A loop cysteine, followed by a proline just ahead of a helix, marks the site this nanobody addresses on a bacterial UPF0033 domain-containing protein.

Target sequence: MQTLDLTGLKCPLPILRAKKALATLDSGATLTILATDPGAPADFAAFCHHTGHELLQSSEANGVFTLVLKRK

Starting nanobody: QVQLQESGGGLVQPGGSLRLSCAASGFTFDEAEMSWVRQAPGEGREWVSDILAGGDLTFYADSVKGRFTIARDNVKNTLYLLMDSLKSDDTAVYYCARRSEEDYSDSGLDFDHWGQGTQVTVSS

This is the structural model for those sequences.
């Protein structure tokens, strides 16, 4: 399990950093993203749909989004 | 040798439209993450928009969202920025840029090649 803290970063950085991190993972591995950009849930949903990665979880608490991705 | 050549800038009235073009050569364009970045007089560079390789997944700065559209033509190796509803705040030199493939800084301005820029002036 790997967690990437992208809080405070604005579009497009969360997507770009997540893309780089996913490229280092084996198929089926998970990556947990922490983000505060209001567009992050929609951006990651679109990113996963476009790339074939899976968005396993998208939740929010106290202004922090937690997004769990699964490497395709 | 990587080259990026912008064109299409000019003088327009508020509310007007422009289409910027960026001719790319010297690299595999369809595999690159491409961006538009602008710089107003006396200010730092401001990221405007990104388009990812492999499809038309696009992202925009809040200041331009809903007014600007980034597009790419991978057959012609050309990047576009369609600008509608232009405002005086959009006055700037607009640069076509290729994103670096190295780790990104918090600035979001990590590009390994830039064009020469094209001037957009919005004045009433």
């Amino acid at each position: 399990m790997q967690t990437l803290d992208l809080t405070g970063l604005k579009c497009p950085l969360p997507i770009l950093r997540a893309k780089k991190a996913l490229a280092t993972l084996d198929s089926g591995a998970t990556l947990t993203i922490l983000a505060t950009d209001p567009g992050a849930p929609a951006d990651f949903a679109a990113f996963c749909h476009h790339t074939g990665h899976e968005l396993l979880q998208s939740s929010e608490a106290n202004g922090v989004f937690t997004l769990v991705l699964k490497r395709k | 040798q990587v080259q990026l050549q912008e064109s299409g800038g000019g003088l327009v009235q508020p509310g007007g439209s422009l289409r910027l073009s960026c001719a790319a050569s010297g690299f595999t364009f369809d595999e690159a993450e491409m961006s538009w970045v602008r710089q107003a007089p006396g200010e730092g560079r401001e990221w405007v928009s990104d388009i990812l390789a492999g499809g038309d997944l696009t992202f925009y700065a809040d200041s331009v969202k809903g007014r600007f559209t980034i597009a790419r033509d991978n057959v012609k190796n050309t990047l576009y920025l369609l600008m509608d509803s232009l405002k005086s705040d959009d006055t700037a030199v607009y640069y076509c840029a290729r994103r670096s493939e190295e780790d990104y800084s918090d600035s979001g301005l990590d590009f390994d090649h830039w064009g020469q820029g094209t001037q957009v002036t919005v004045s009433s």

Numbering is sequential along each chain and follows no antibody scheme. All structures and binding changes here are computed, not measured.

The target's Cys11 and Pro12 meet the nanobody's framework Trp47. In CDR2, Phe59 lies against target Cys11, Ile15 and Asp43, and Leu57 rests on the target helix bearing Phe47 and His50. Glu33 of CDR1 pairs with target Lys19, while CDR3 covers target Leu9, Leu16, Arg17 and Lys20.

## G55Q

Gly55 in CDR2 has no steady contact with the target. Next to the starting design, the G55Q mutant is predicted to bind about equally well. The glutamine reaches target His50, apparently to little benefit, and the start remains the incumbent, or best design so far.

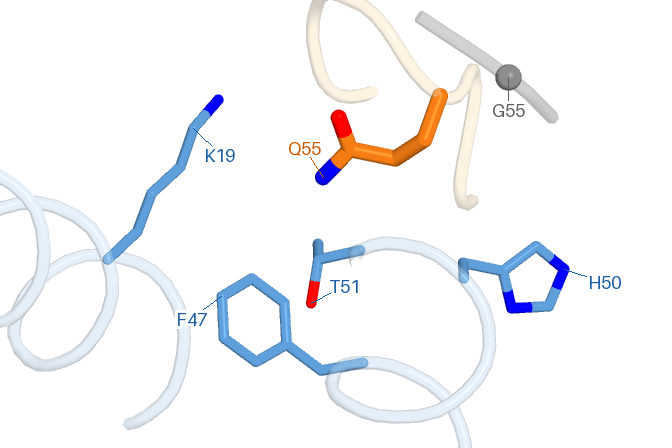
G55Q near target Phe47, His50 and Thr51, with the old side chain gray, the new one orange and target residues blue. In every panel, a dashed line is a polar contact in that particular model; a bond that most other predictions lack is treated as absent in the text.

## E33D and L57M

Binder Glu33 forms a salt bridge with target Lys19, and binder Leu57 touches target Ala46, Phe47 and His50. If the binder takes on E33D and L57M, its engagement will likely be enhanced, and this mutant becomes the incumbent. Both new residues keep the same partners. A shorter acid or a more flexible hydrophobic chain may fit better, but this pair cannot separate the two effects.

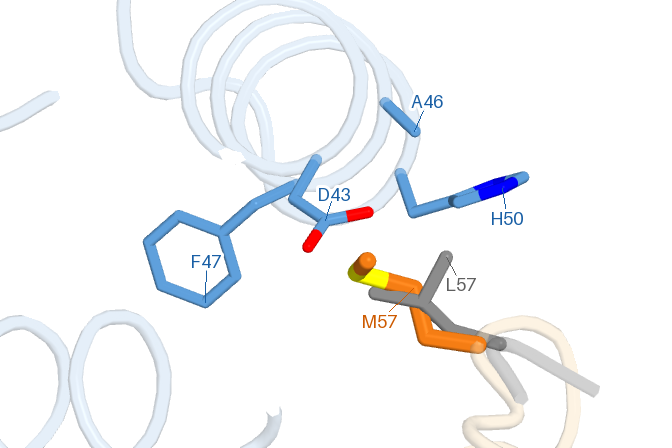
L57M beside target Asp43, Ala46, Phe47 and His50.

## Y104I

In the incumbent's model, Tyr104 of CDR3 only grazes target Arg17. The Y104I substitution is predicted to help binding and is carried forward. Isoleucine settles against target Leu16, Arg17 and Lys20 and makes a backbone hydrogen bond to Arg17, although binder Glu101 loses its backbone bond to Lys20. A compact aliphatic group probably suits the leucine and the nonpolar stems of the two basic residues.

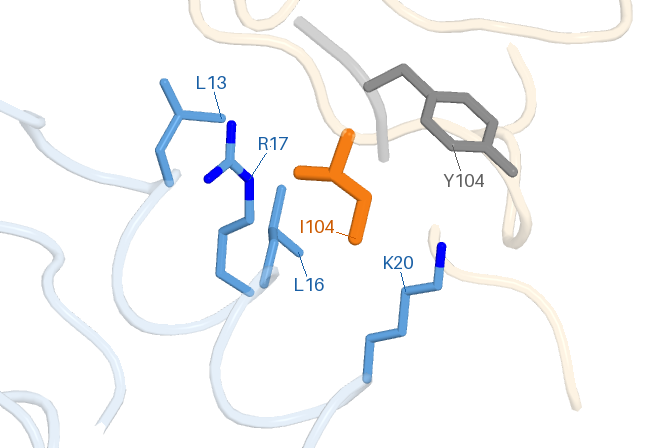
Y104I near target Leu16, Arg17 and Lys20, with the old binder laid onto the new pose.

## M57Y

Binder Met57 lies across target Ala46, Phe47 and His50. Next to the incumbent, the M57Y mutant is predicted to bind far worse. Tyrosine keeps those partners and hydrogen-bonds to the backbone of target Asp43, while binder Asp106 leaves target Leu9. The rigid ring may shift how the whole nanobody sits.

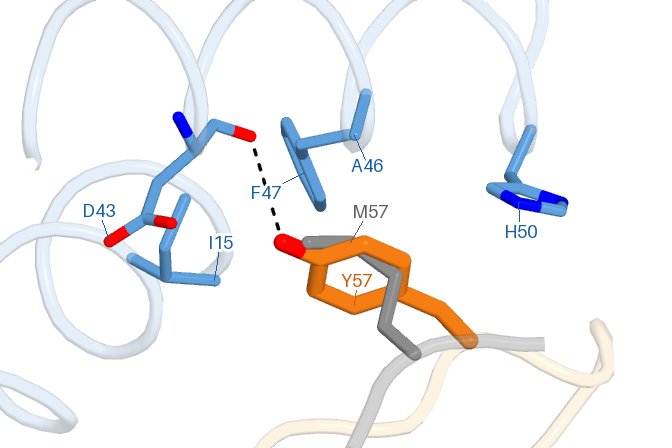
M57Y among target Ile15, Asp43, Ala46, Phe47 and His50.

## M57L

M57L restores the original leucine where binder Met57 meets target Ala46, Phe47 and His50. With this substitution, engagement will likely be impaired, so methionine stays. Leucine touches the same residues, which suggests that the unbranched methionine simply conforms better to this helix.

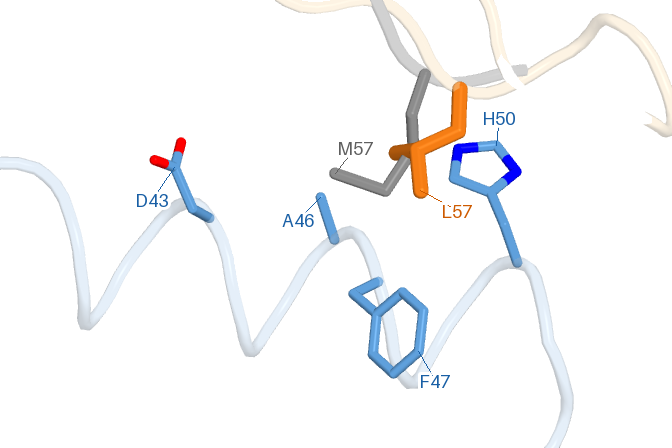
M57L beside target Asp43, Ala46, Phe47 and His50.

## R99Y

Arg99 of CDR3 leans on target Leu16. The R99Y substitution is predicted to hurt binding severely. Tyrosine still touches Leu16, and binder Ser100 and Leu109 gain contacts with target Lys20 and Leu13, respectively. However, binder Ile104 loses target Leu16 and its backbone bond to Arg17, and binder Asp106 loses target Leu9. The ring seems to rearrange CDR3 unfavorably.

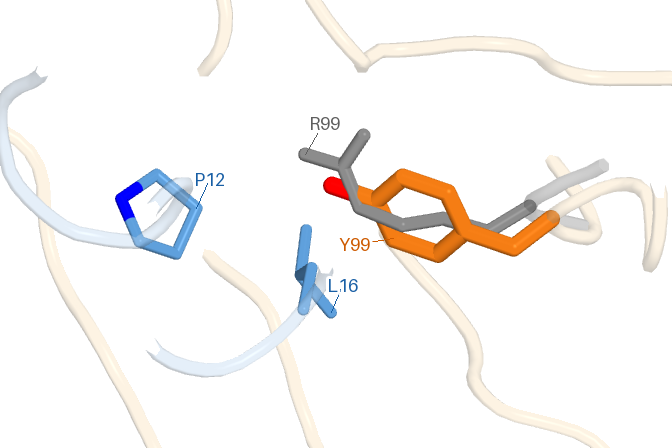
R99Y next to target Pro12 and Leu16.

## D56Y

Asp56 of CDR2 rests against target His50. The D56Y mutant is predicted to bind better than the incumbent and replaces it. Tyrosine spreads over target Phe47, His50 and Thr51 and adds a backbone hydrogen bond to His50, which binder Met57 no longer touches. The ring probably covers this aromatic patch as a small acid cannot.

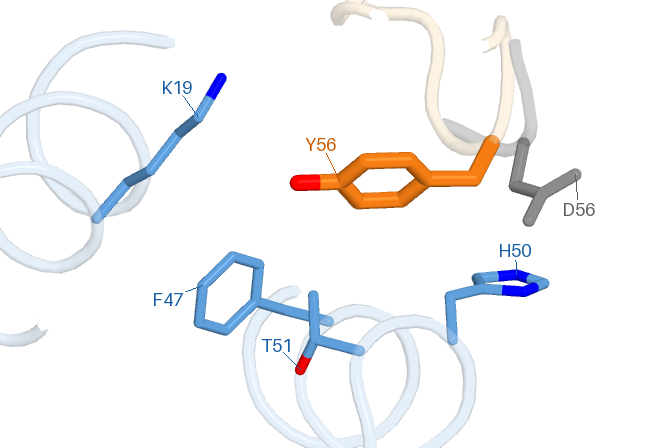
D56Y near target Phe47, His50 and Thr51.

## R99K

R99K keeps the positive charge of binder Arg99, which contacts target Leu16. If the binder takes on this lysine, its engagement will likely be greatly impaired. Lysine scarcely reaches Leu16. Since tyrosine also fares badly, arginine's particular reach and flat guanidinium group may matter more than charge or bulk alone.

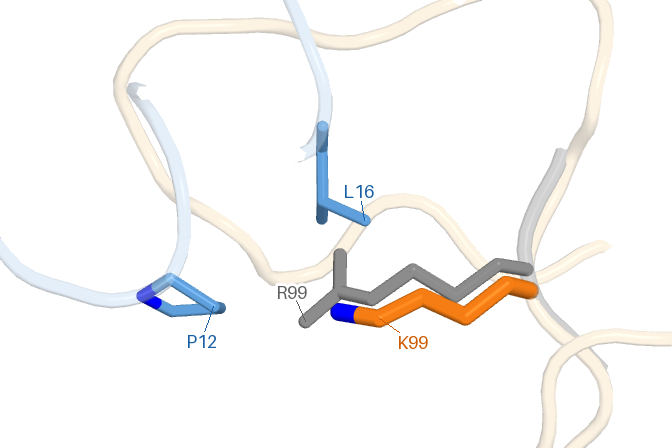
R99K next to target Pro12 and Leu16.

## F59I

Binder Phe59 covers target Cys11, Pro12 and Ile15. The F59I substitution is computed to hurt binding badly. Isoleucine keeps Pro12 and Ile15 but loses the cysteine. Binder Met57 picks up target Ile15, while binder Tyr56 loses its backbone bond to target His50. The broad phenyl ring may be needed to span the cysteine loop and seat CDR2.

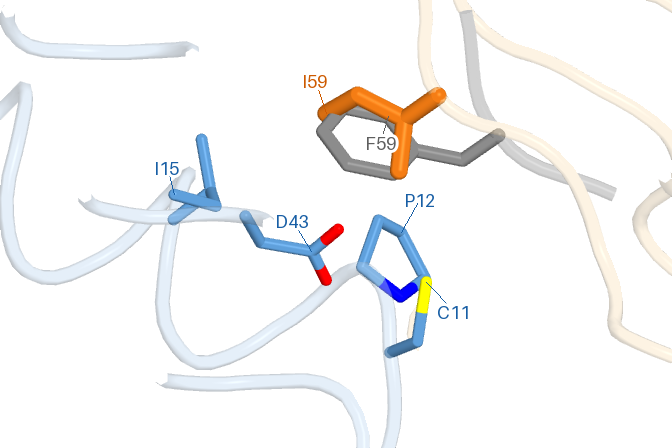
F59I among target Cys11, Pro12, Ile15 and Asp43.

## Y56D and I104V

Binder Tyr56 covers target Phe47, His50 and Thr51, and binder Ile104 covers target Leu16, Arg17 and Lys20. Next to the incumbent, the mutant with Y56D and I104V is expected to bind worse. Aspartate retains only His50, with a hydrogen bond, and valine no longer reaches Lys20. Reduced packing at either position could be responsible.

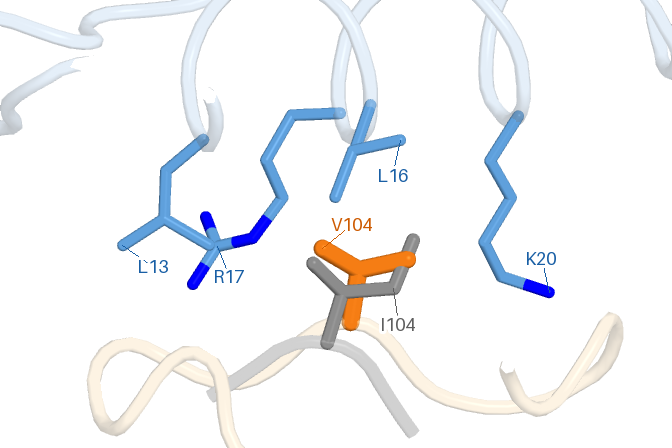
I104V beside target Leu13, Leu16, Arg17 and Lys20.

## E101D and S105T

In CDR3, Glu101 brushes target Lys20, and Ser105 brushes target Leu13 and Arg17. With E101D and S105T, engagement will likely be preserved, and the incumbent stands. Aspartate gains a backbone hydrogen bond to Lys20, while threonine stays at the margin. Both side chains seem peripheral enough to tolerate conservative changes.

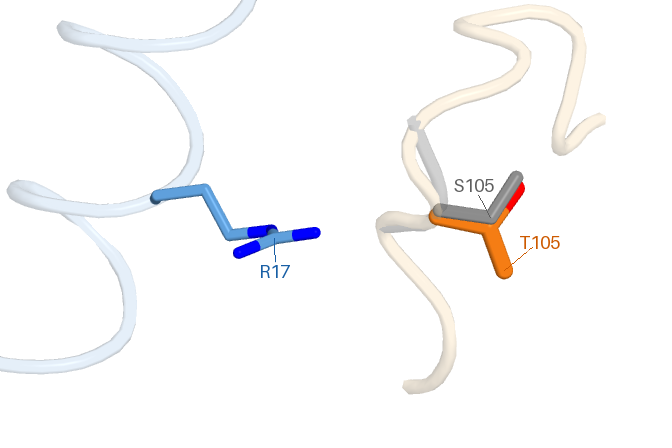
S105T near target Arg17.

## A53F and S105E

Ala53 of CDR2 hardly meets target Lys19, and binder Ser105 only skims target Leu13 and Arg17. Together, A53F and S105E are predicted to hurt binding severely. Neither new residue gains a firm contact, and binder Ile104 loses target Leu16. The contacts do not readily explain so large a drop.

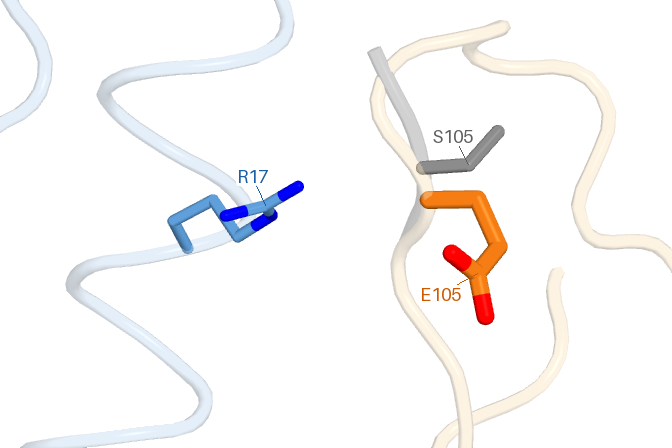
S105E near target Arg17.

## D33E and D50W

Binder Asp33 pairs with target Lys19, while Asp50 of CDR2 sits just at the edge of contact with target Pro12 and Leu16. The mutant with D33E and D50W is predicted to bind far worse than the incumbent. The salt bridge survives, tryptophan presses on Pro12 and Leu16, and binder Met57 regains target His50. Crowding by the indole is plausible, but its effect is not isolated.

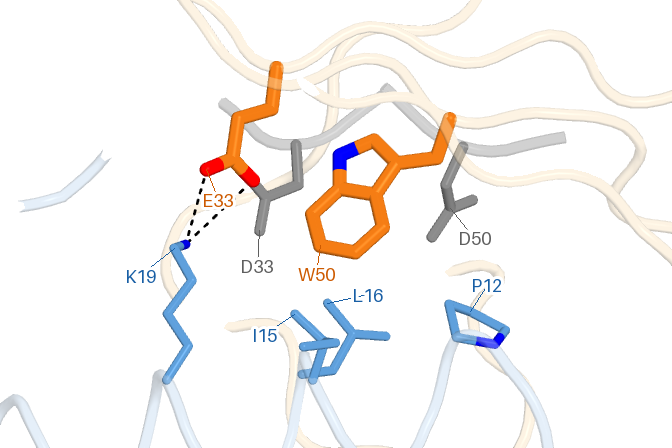
D50W and D33E with target Pro12, Ile15, Leu16 and Lys19.

## D106N

Asp106 of CDR3 touches target Leu9 and forms a salt bridge with target Arg17. If the binder takes on D106N, its engagement will likely be preserved, so the incumbent is unchanged. Asparagine keeps Leu9 and hydrogen-bonds to Arg17, suggesting that a neutral polar partner suffices here.

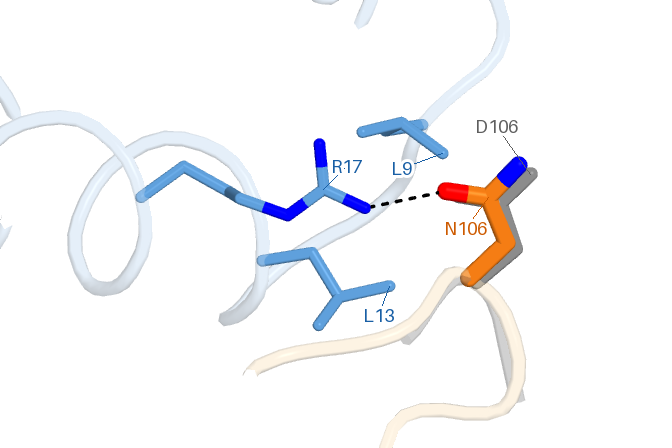
D106N beside target Leu9, Leu13 and Arg17.

## Y56D and S105G

Binder Tyr56 lies over target Phe47, His50 and Thr51, whereas binder Ser105 merely grazes target Leu13 and Arg17. Combining Y56D with S105G is predicted to hurt binding. Glycine gains a backbone bond to Arg17, but aspartate keeps only the packing against His50, and neighboring CDR2 contacts shuffle. Both mutants that remove the tyrosine fall behind, pointing to its loss as the likely cause.

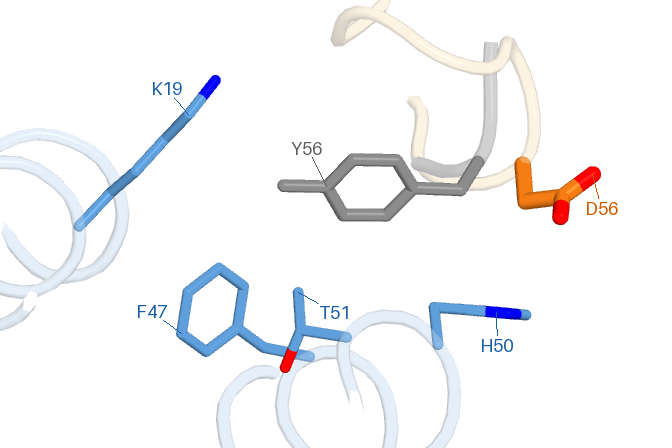
Y56D near target Phe47, His50 and Thr51.

## D50V and M57L

Binder Asp50 lightly touches target Pro12 and Leu16, and binder Met57 now rests on target Asp43, Ala46 and Phe47. Next to the incumbent, the mutant with D50V and M57L is modelled as binding far worse. Valine meets Pro12, and leucine shifts to target Phe47 and His50. Binder Tyr56 and Ile104 both lose contacts, and binder Arg99 approaches the like-charged target Lys19. Removing the acid may leave those positive charges less well balanced, adding to leucine's earlier cost.

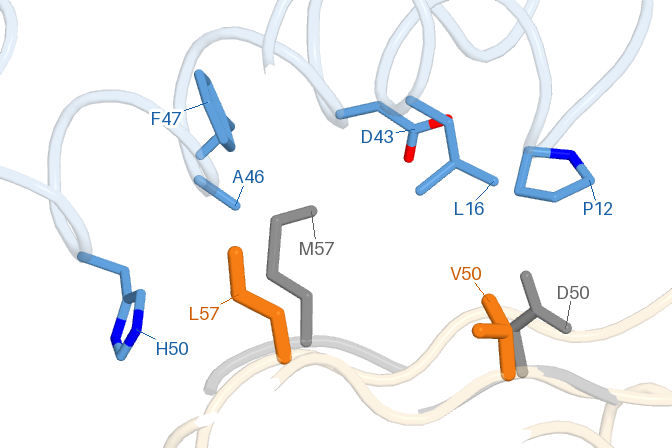
M57L and D50V with target Pro12, Leu16, Asp43, Phe47 and His50.

## M57Y alongside Tyr56

M57Y returns, now next to binder Tyr56, replacing the methionine on target Asp43, Ala46 and Phe47. Engagement will likely be greatly impaired again. The new tyrosine adds target Ile15, His50 and a hydrogen bond to the Asp43 backbone, but binder Tyr56 loses target Thr51. The extra contacts apparently cannot offset a poorly fitting shape.

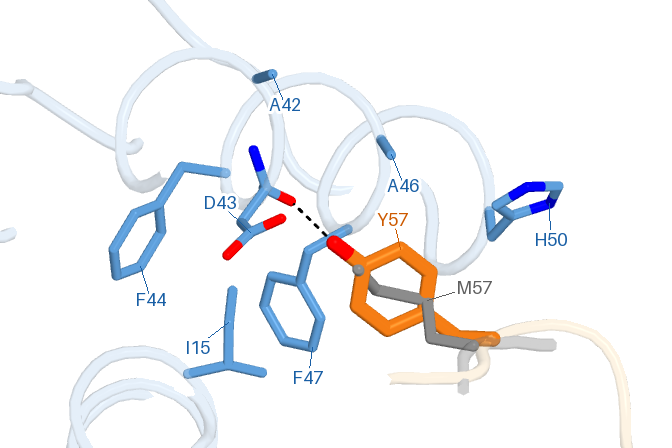
M57Y among target Ile15, Asp43, Ala46, Phe47 and His50.

## D50R and A53Y

Binder Asp50 makes only glancing contact with target Pro12 and Leu16, as does binder Ala53 with target Lys19. Together, D50R and A53Y are predicted to hurt binding severely. The complex cannot be modelled reliably, so the new contacts are unknown. Added bulk or positive charge near the target's basic helix is only a possible explanation.

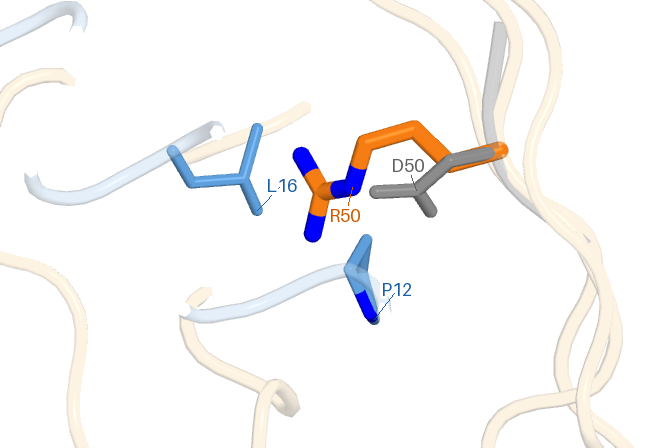
D50R near target Pro12 and Leu16.

## The best design and what the target favors

The best design carries E33D, D56Y, L57M and Y104I. It is predicted to bind far better than the start, with a confidently modelled interface.

Final sequence: QVQLQESGGGLVQPGGSLRLSCAASGFTFDEADMSWVRQAPGEGREWVSDILAGGYMTFYADSVKGRFTIARDNVKNTLYLLMDSLKSDDTAVYYCARRSEEDISDSGLDFDHWGQGTQVTVSS

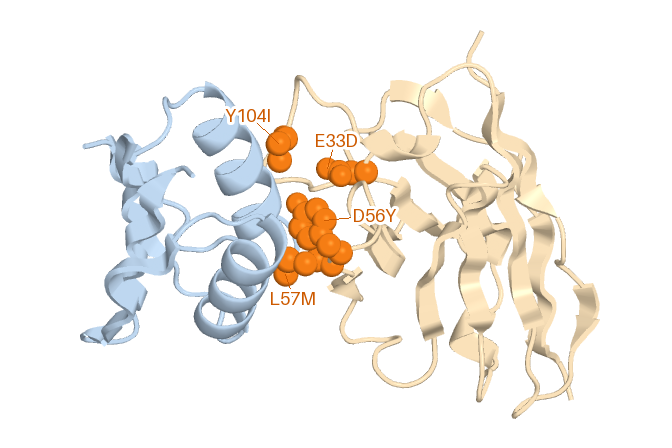
The whole final complex, with the target pale blue, the binder pale orange and side chains that differ from the start as orange spheres.

On the target's Phe47 helix, the predictions favor tyrosine at binder position 56 and flexible methionine at 57. Over the cysteine loop they favor binder Phe59, alongside the untested Trp47. Along the target's Leu16 helix, they favor binder Arg99 and an aliphatic Ile104. Either acid at binder position 33 pairs with target Lys19, with no isolated evidence that aspartate is better, and either aspartate or asparagine at 106 serves target Arg17.

The predictions argue against leucine or tyrosine at binder position 57, isoleucine at 59, and lysine or tyrosine at 99. Binder Asp50 is best left alone, since every mutant replacing it fares far worse, though each carries a second substitution. The pairing of A53F with S105E is also one to avoid. Overall, the predictions favor side chains that fit while keeping both CDR2 and CDR3 seated over those that merely add contacts.